Nanobody design against a plant cysteine proteinase inhibitor

An asparagine on a target loop is the landmark of this site, met by two of the three binding loops (CDRs) of the starting nanobody. The target is a cysteine proteinase inhibitor from flowering plants (Mesangiospermae), possibly a single domain of the full protein. Every structure and binding outcome here is a computational prediction, computed by a model rather than measured.

Target sequence: MLQAVATNDPVVQDAADHAVKTIQQRSNSLLPYELKEIVHANAEVLEDFAKLNMVLKVKRGDKEEKFEVEVHHKNEGTYHVNHMEQDHS

Starting nanobody: QVQLVESGGGLVQPGGSLRLSCAASGFTISSFDMGWYRQAPGKQRELVARFDTGGSTNYADSVKGRFTISGDNAKNTVYLQMNSLKPEDTAVYYCNAERRISSNTLLAFEYWGQGTQVTVSS

Predicted complex (target, then binder):
């Protein structure tokens, strides 16, 4: 069952930082991506990973971009971005 | 596939010793708080011994000085050495693994074994 998690929770912050690194790695942009805000987060613990669904505001150069991400926190402590989608508004 | 498998239970006389083993698969025991719980018939499950990732141990008062929890990371196995056994130690013993992922919630990985019976009787 998905549960709301405080955006200042260390697990949310760590997962968001990992997601921003993944956005940077998958982009063709030479401009750095920086996390600006975690808008909200929800989590659900499954058998061998926790699923964190987050909405992130990131900064790329002078532009603000919004991403919806699903990050998996594996039971051994690593993170994997399972899905990310840029919100074009 | 996460699994905890206990072994080493059995029938022993008062004053005897047993060593329980908990073999873990699907996760690394060094990343989890590991523990032993027991449940006697008609009673609530209770903590026996627990070892957190920071190296702290916690024992139930009724077993302090008699039981020792330890781990072998190479074998991914946790042990409970039980000495000076008493009839009141008779119970099913369960291995538990827990890793909290959030400081302010009940969000945690939590795994239990099937249990192993320990019977202390003359």
């Amino acid at each position: 069952m998905l549960q709301a998690v405080a955006t200042n929770d260390p697990v949310v912050q760590d997962a968001a930082d990992h997601a921003v690194k993944t956005i940077q790695q998958r982009s063709n942009s030479l401009l750095p991506y920086e996390l600006k805000e975690i808008v909200h987060a929800n989590a659900e613990v499954l058998e061998d990973f926790a699923k964190l669904n987050m909405v992130l505001k990131v900064k790329r150069g002078d532009k603000e971009e919004k991403f919806e991400v699903e990050v998996h926190h594996k039971n051994e402590g690593t993170y994997h971005v399972n899905h990310m989608e840029q919100d074009h508004s | 596939q996460v699994q905890l498998v206990e072994s080493g239970g059995g029938l022993v006389q008062p004053g005897g010793s047993l060593r329980l083993s908990c073999a873990a698969s699907g996760f690394t025991i060094s990343s989890f708080d590991m523990g032993w719980y027991r449940q006697a018939p008609g009673k609530q499950r209770e903590l026996v011994a627990r070892f957190d990732t920071g190296g702290s141990t916690n024992y139930a008062d009724s077993v302090k000085g008699r039981f020792t929890i330890s781990g072998d990371n190479a074998k991914n196995t946790v042990y409970l050495q039980m000495n000076s056994l008493k009839p009141e130690d008779t119970a099913v013993y369960y291995c538990n693994a827990e890793r909290r992922i959030s400081s302010n919630t009940l969000l945690a990985f939590e795994y239990w074994g099937q249990g192993t019976q320990v019977t202390v009787s003359s």

Residues are numbered sequentially along each chain, without an antibody numbering scheme. The asparagine is target N75. It hydrogen bonds with the backbone of binder G26 in CDR1 and with R99 and Y111 in CDR3, while F32 of CDR1 rests against it. Binder F109 lies among target V45, D48, F49, A50, H73, K74 and N75. Nearby, binder I101 leans on target H73, and binder L107 covers target V5, A43 and V45. Binder V2, in the framework, and Y111 hold target E47, and binder S102 hydrogen bonds to target D9.

Every change is made in the binder. Each mutant is built on and compared with the reference, the best design so far, which at first is the starting nanobody.

1. What does S31D+S102R do? It is strongly disfavored by the calculation. In the reference, S31 of CDR1 only grazes target E76, while S102 of CDR3 hydrogen bonds to target D9. The mutant has no reliable pose, so its contacts cannot be read. An aspartate near E76 could be repelled, and arginine may be too long to replace serine beside D9 despite its complementary charge. Either change could be responsible, and neither is kept.

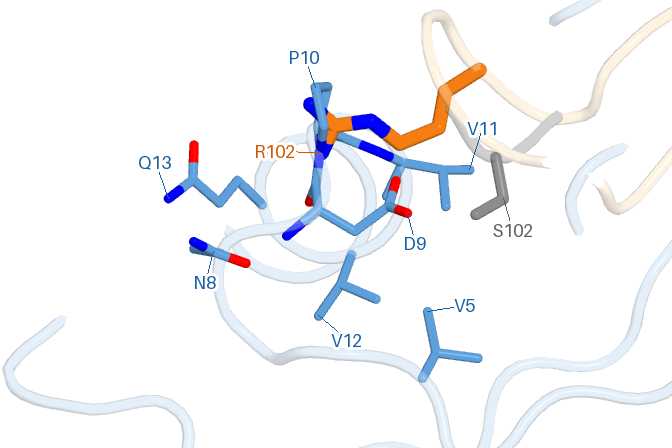
S102R, with the mutant laid onto the reference pose, showing the old side chain in gray, the new one in orange and target residues including D9, P10 and V11 in blue. The close-ups each come from a single predicted structure, whose polar contacts are dashed; only those that persist from model to model count as bonds in the text.

2. How does I101M+S102R compare? This mutant is predicted to bind far more weakly. It alters neighboring CDR3 residues, the isoleucine against target H73 and the serine bonded to target D9, and the model cannot place it with confidence. Methionine is hydrophobic too, but longer and more flexible than isoleucine. S102R is common to both mutants so far, which makes it a suspect without proving the case. The reference stays.

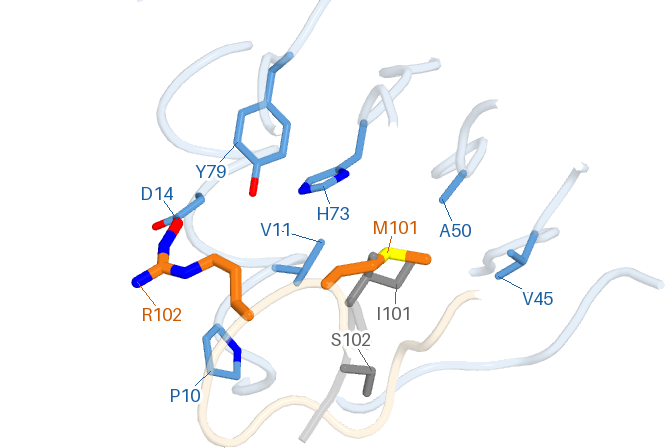
I101M+S102R, with target P10, V11, D14, V45 and H73.

3. What follows from S103E alone? The predicted effect is strongly negative. S103 in CDR3 makes only glancing contact with target D9 and P10, yet with glutamate there, no dependable pose emerges. The change brings extra length and a negative charge near an aspartate, but the contacts do not establish why it costs so much in this design. It is not kept.

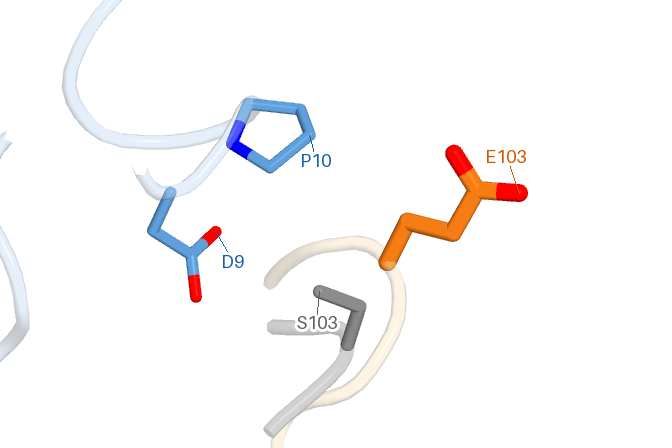
S103E overlaid on the reference pose, beside target D9 and P10.

4. What happens with L107F+F109Y? The modelled interface deteriorates sharply, leaving no trustworthy pose. Both changes enlarge CDR3 side chains that lie against target V45. Phenylalanine needs more room than L107 takes over target V5 and A43, and tyrosine adds a polar hydroxyl to the well-surrounded F109 ring. Crowding is a plausible cause, though the two effects cannot be separated. The pair is dropped.

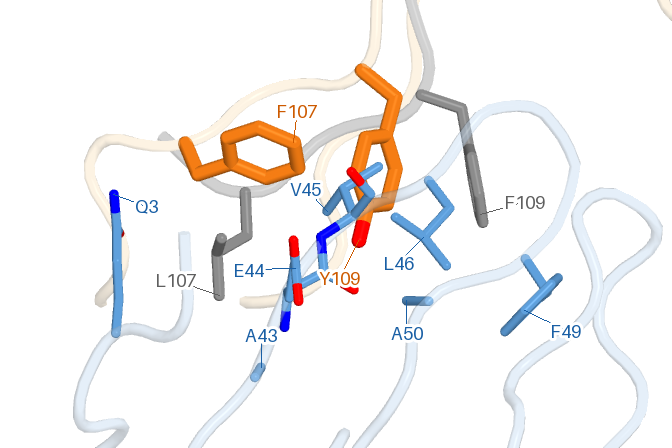
L107F+F109Y overlaid on the reference pose, with target Q3, A43, V45, F49 and A50.

5. How does F32Y+F109W fare? It is predicted to weaken binding greatly. Both original rings, one in CDR1 and one in CDR3, touch target N75, and the mutant's own placement is too uncertain to interpret. Tryptophan may not match the space that F109 fills between target V45, F49 and K74, although the new hydroxyl at position 32 could also contribute. The reference is unchanged.

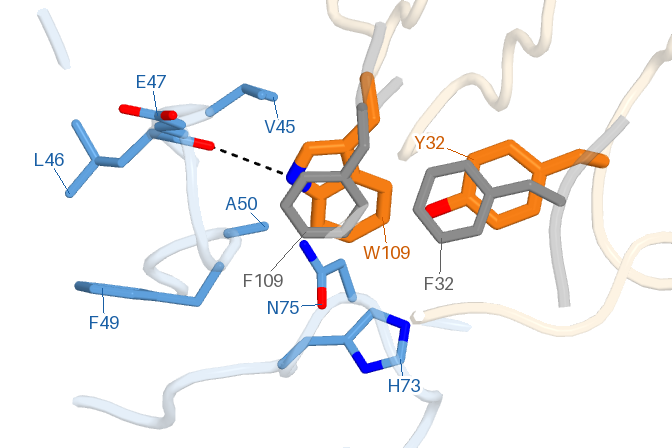
F32Y+F109W, with target V45, F49, A50, H73 and N75.

6. What is the effect of A108K? The calculation clearly favors it. This CDR3 position only brushes target V45, whether it holds alanine or lysine. The new contact appears elsewhere, as binder S103 gains a hydrogen bond to target D9. Lysine may influence the loop's shape, or its charge may suit a site bearing the acidic D9, E47, D48 and E76, but no direct contact explains the gain. A108K joins the reference.

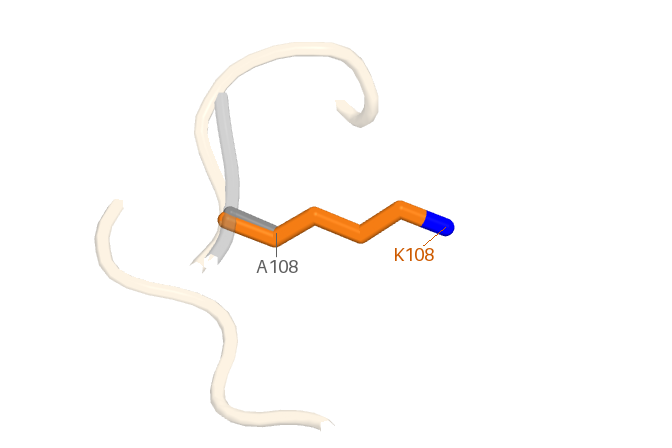
A108K, with no target residue close enough to be drawn.

7. What does S102G do to the new reference? Predicted binding is essentially unchanged. Glycine gives up the serine's hydrogen bond to target D9 and only skims D9 and V11. Binder I101 gains packing against target V11 and V45, while R99 loses its bond to the target E76 backbone and F109 loses touch with target A50. These shifts appear to cancel, suggesting that the serine hydroxyl is dispensable. The change is not adopted here.

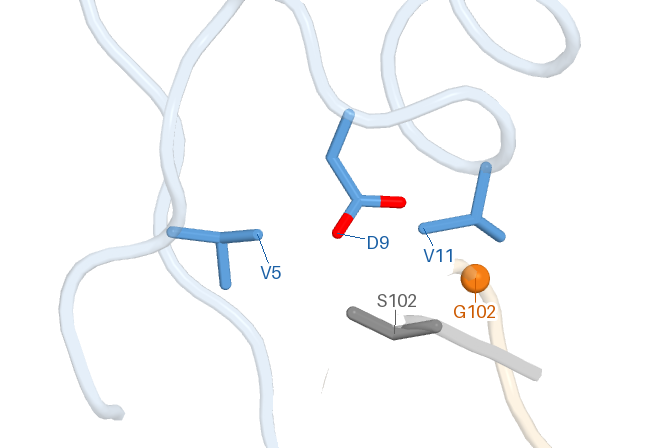
S102G, with target V5, D9 and V11.

8. How does S103E behave alongside K108? It is heavily disfavored by the calculation. In this reference, S103 hydrogen bonds to target D9 through both backbone and side chain, whereas the mutant has no credible pose. Glutamate cannot donate the bond that the hydroxyl does. That is at most a partial explanation, since mutant 3 suffers without having that bond to lose. Serine stays.

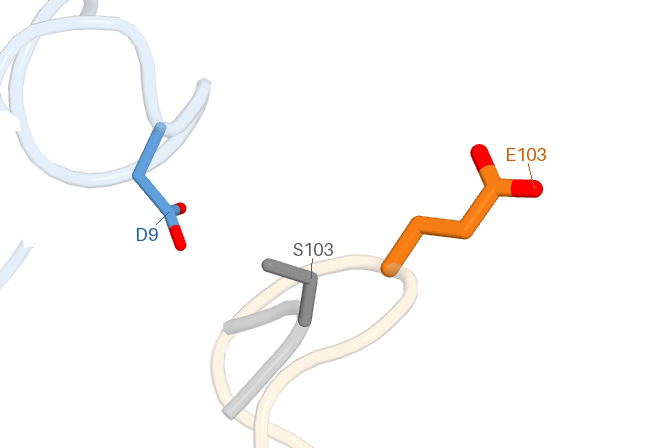
S103E overlaid on the reference pose, next to target D9.

9. What comes of E98L? The predicted effect is about neutral. Neither glutamate nor leucine at this position near the base of CDR3 makes lasting contact with the target. Farther along the loop, binder S103 loses a hydrogen bond to target D9. Removing this negative charge is evidently not enough by itself, and the reference keeps E98.

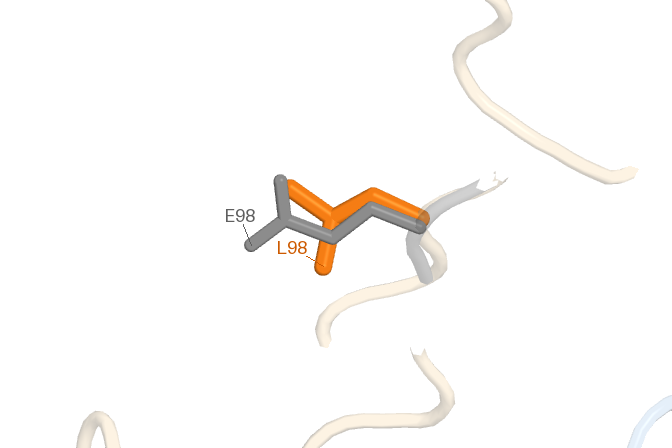
E98L, with no target residue within drawing range.

10. How does R99K+S103E compare? It is predicted to bind more weakly. In CDR3, R99 bonds to the backbone of target N75 and E76, while the shorter lysine keeps only N75. E103 loses the serine's bonds to target D9 and just grazes P10. Other binder contacts go too: S102 with D9, F32 with N75 and F109 with D48. In exchange, binder T28 bonds through its backbone to target E76, T105 bonds to D9 and I101 reaches V11. The rearrangement seems a poor trade, and the pair is not kept.

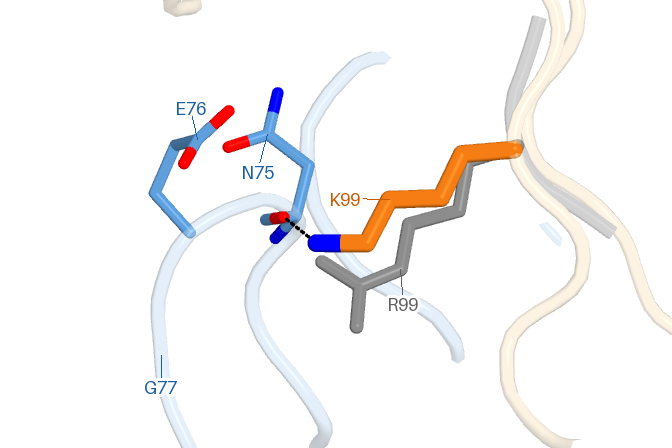
R99K, with target N75, E76 and G77.

11. What happens with E98L+R99K? The modelled interface plainly improves. L98, like E98, stays clear of the target, and K99 again holds the target N75 backbone while giving up E76. The contacts therefore do not explain the gain. E98L alone is neutral on the same reference, so the benefit appears to need lysine, but whether lysine would suffice is untested. Both changes enter the reference, alongside A108K.

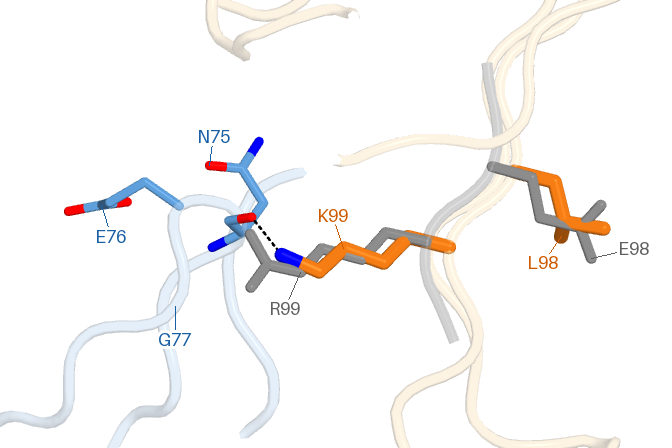
E98L+R99K, with target N75, E76 and G77.

12. What does N104F+F109L do? The predicted effect is negative and large, with no settled pose. N104 in CDR3 lightly touches target A4 and D9, and phenylalanine puts a bulky nonpolar ring by that charged spot. Leucine keeps position 109 hydrophobic but lacks the flat ring that spans target V45, F49, K74 and N75. Shape may matter there as much as hydrophobicity, although N104F could account for the loss. Neither is retained.

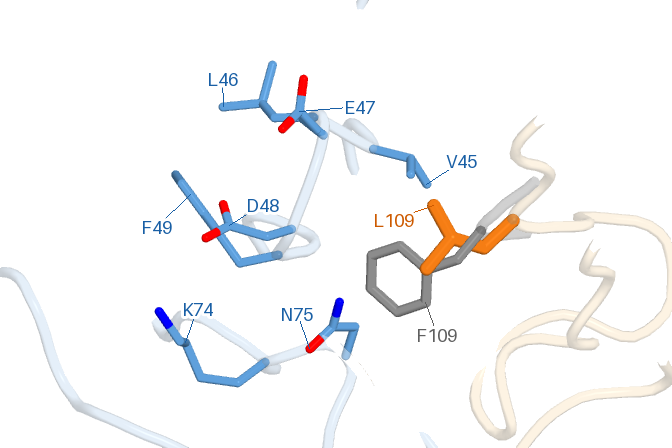
F109L overlaid on the reference pose, with target V45, D48, F49, K74 and N75.

13. How does S103E behave once L98 and K99 are present? The calculation finds little difference. S103 has only a faint contact with target D9 in this reference, and E103 hydrogen bonds to D9 through its backbone, which requires no particular side chain. Charge repulsion alone thus cannot explain the earlier glutamate results, and the cost seems to depend on the rest of the loop. With no gain, the change is left out.

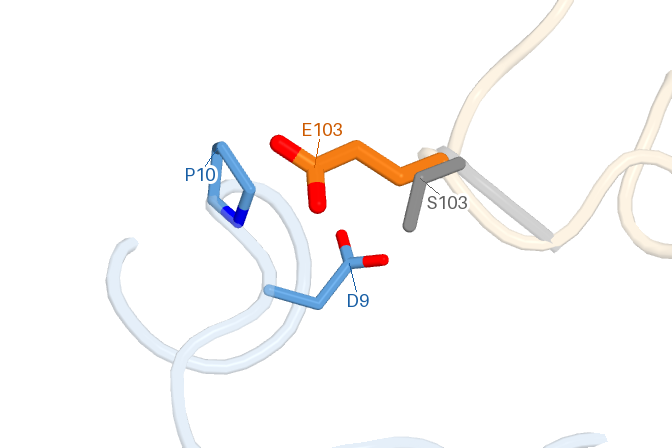
S103E, with target D9 and P10.

14. What follows from S102G+S103A? It is predicted to strengthen binding by a clear margin. G102 surrenders the serine's hydrogen bond and only skims target D9 and V11. Meanwhile A103 and the unchanged N104, both previously just brushing D9, bond to it through their backbones. Binder L107 lifts off target A43 and V45, and F109 off A50. Small residues may let the loop turn its backbone NH groups toward the carboxylate, outweighing the lost packing. S102G alone is neutral on an earlier reference and S103A is never tried alone, so the credit goes to the pair. Both are carried forward.

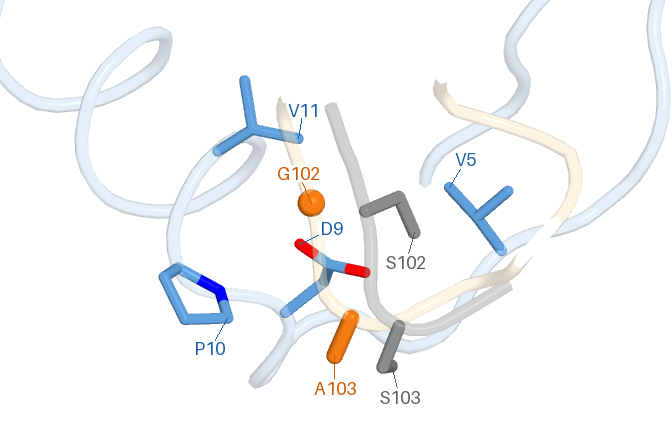
S102G+S103A, with target V5, D9, P10 and V11.

15. How does A103H+N104K fare? This mutant is predicted to bind much more weakly. Both original residues hold target D9 through the backbone, and after the changes no pose can be trusted. Lysine might be expected to suit an aspartate, but these larger side chains may together disturb the loop shape that presents the backbone. Size at 103 is not a full explanation, given mutant 13. The reference stands.

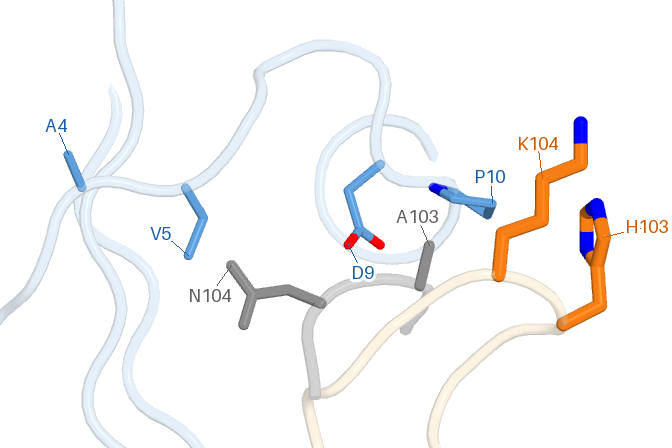
A103H+N104K overlaid on the reference pose, with target A4, V5, D9 and P10.

16. What is the effect of I101M+F109H? The modelled interface deteriorates severely, and the binder's placement becomes uncertain. I101 rests on target H73, and F109 on target V45, D48, F49, K74 and N75. Histidine keeps a ring, but a smaller and more polar one, which may suit this patch poorly. Methionine also features in mutant 2, so it remains under suspicion as well. Neither change is kept.

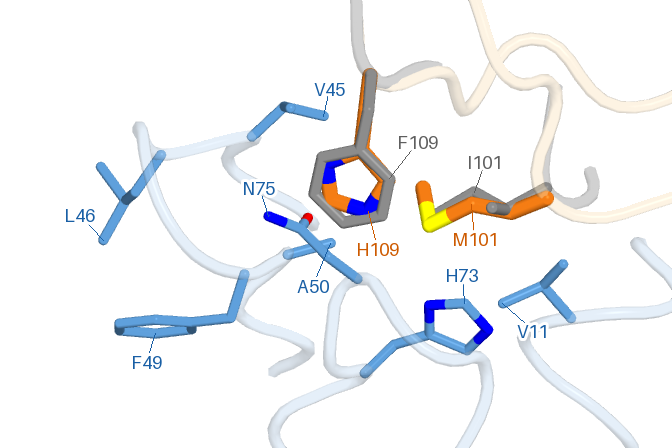
I101M+F109H, with target V11, V45, F49, H73 and N75.

The best design overall is mutant 14, which carries E98L+R99K+S102G+S103A+A108K, all in CDR3. It is predicted to bind far more tightly than the starting nanobody, with a confidently modelled interface.

Final nanobody: QVQLVESGGGLVQPGGSLRLSCAASGFTISSFDMGWYRQAPGKQRELVARFDTGGSTNYADSVKGRFTISGDNAKNTVYLQMNSLKPEDTAVYYCNALKRIGANTLLKFEYWGQGTQVTVSS

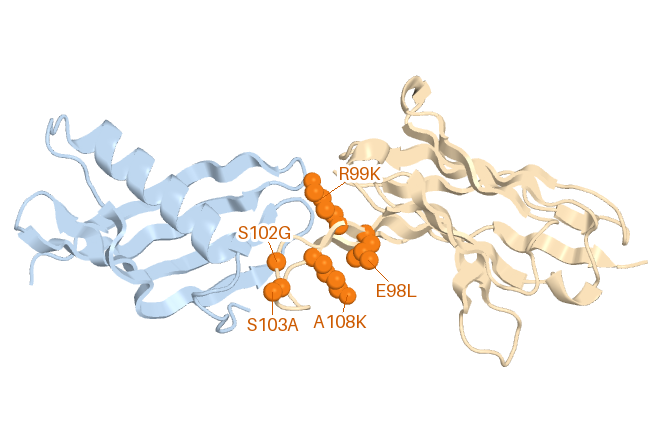
The final complex, with the target in pale blue, the binder in pale orange and the side chains that differ from the start as orange spheres.

For this target, the predictions favor a hydrophobic center flanked by hydrogen bonds. Binder F109 supplies the center, against target V45, F49 and their neighbors, with I101 beside it on target H73. Both are best left as they are: every mutant replacing either is strongly disfavored, though always with a second change present. Target N75 takes hydrogen bonds from the binder G26 backbone, K99 and Y111, while binder V2 and Y111 hold target E47. These contacts suggest keeping a long hydrogen bond donor at 99 and a tyrosine at 111.

At target D9, the predictions favor small residues at binder 102 and 103, with the backbones of A103 and N104 doing the bonding. They also favor K108, and L98 paired with K99, although neither 98 nor 108 makes substantial contact. They argue against the tested combinations that put arginine at 102 or phenylalanine or lysine at 104, and against glutamate at 103, which is neutral at best.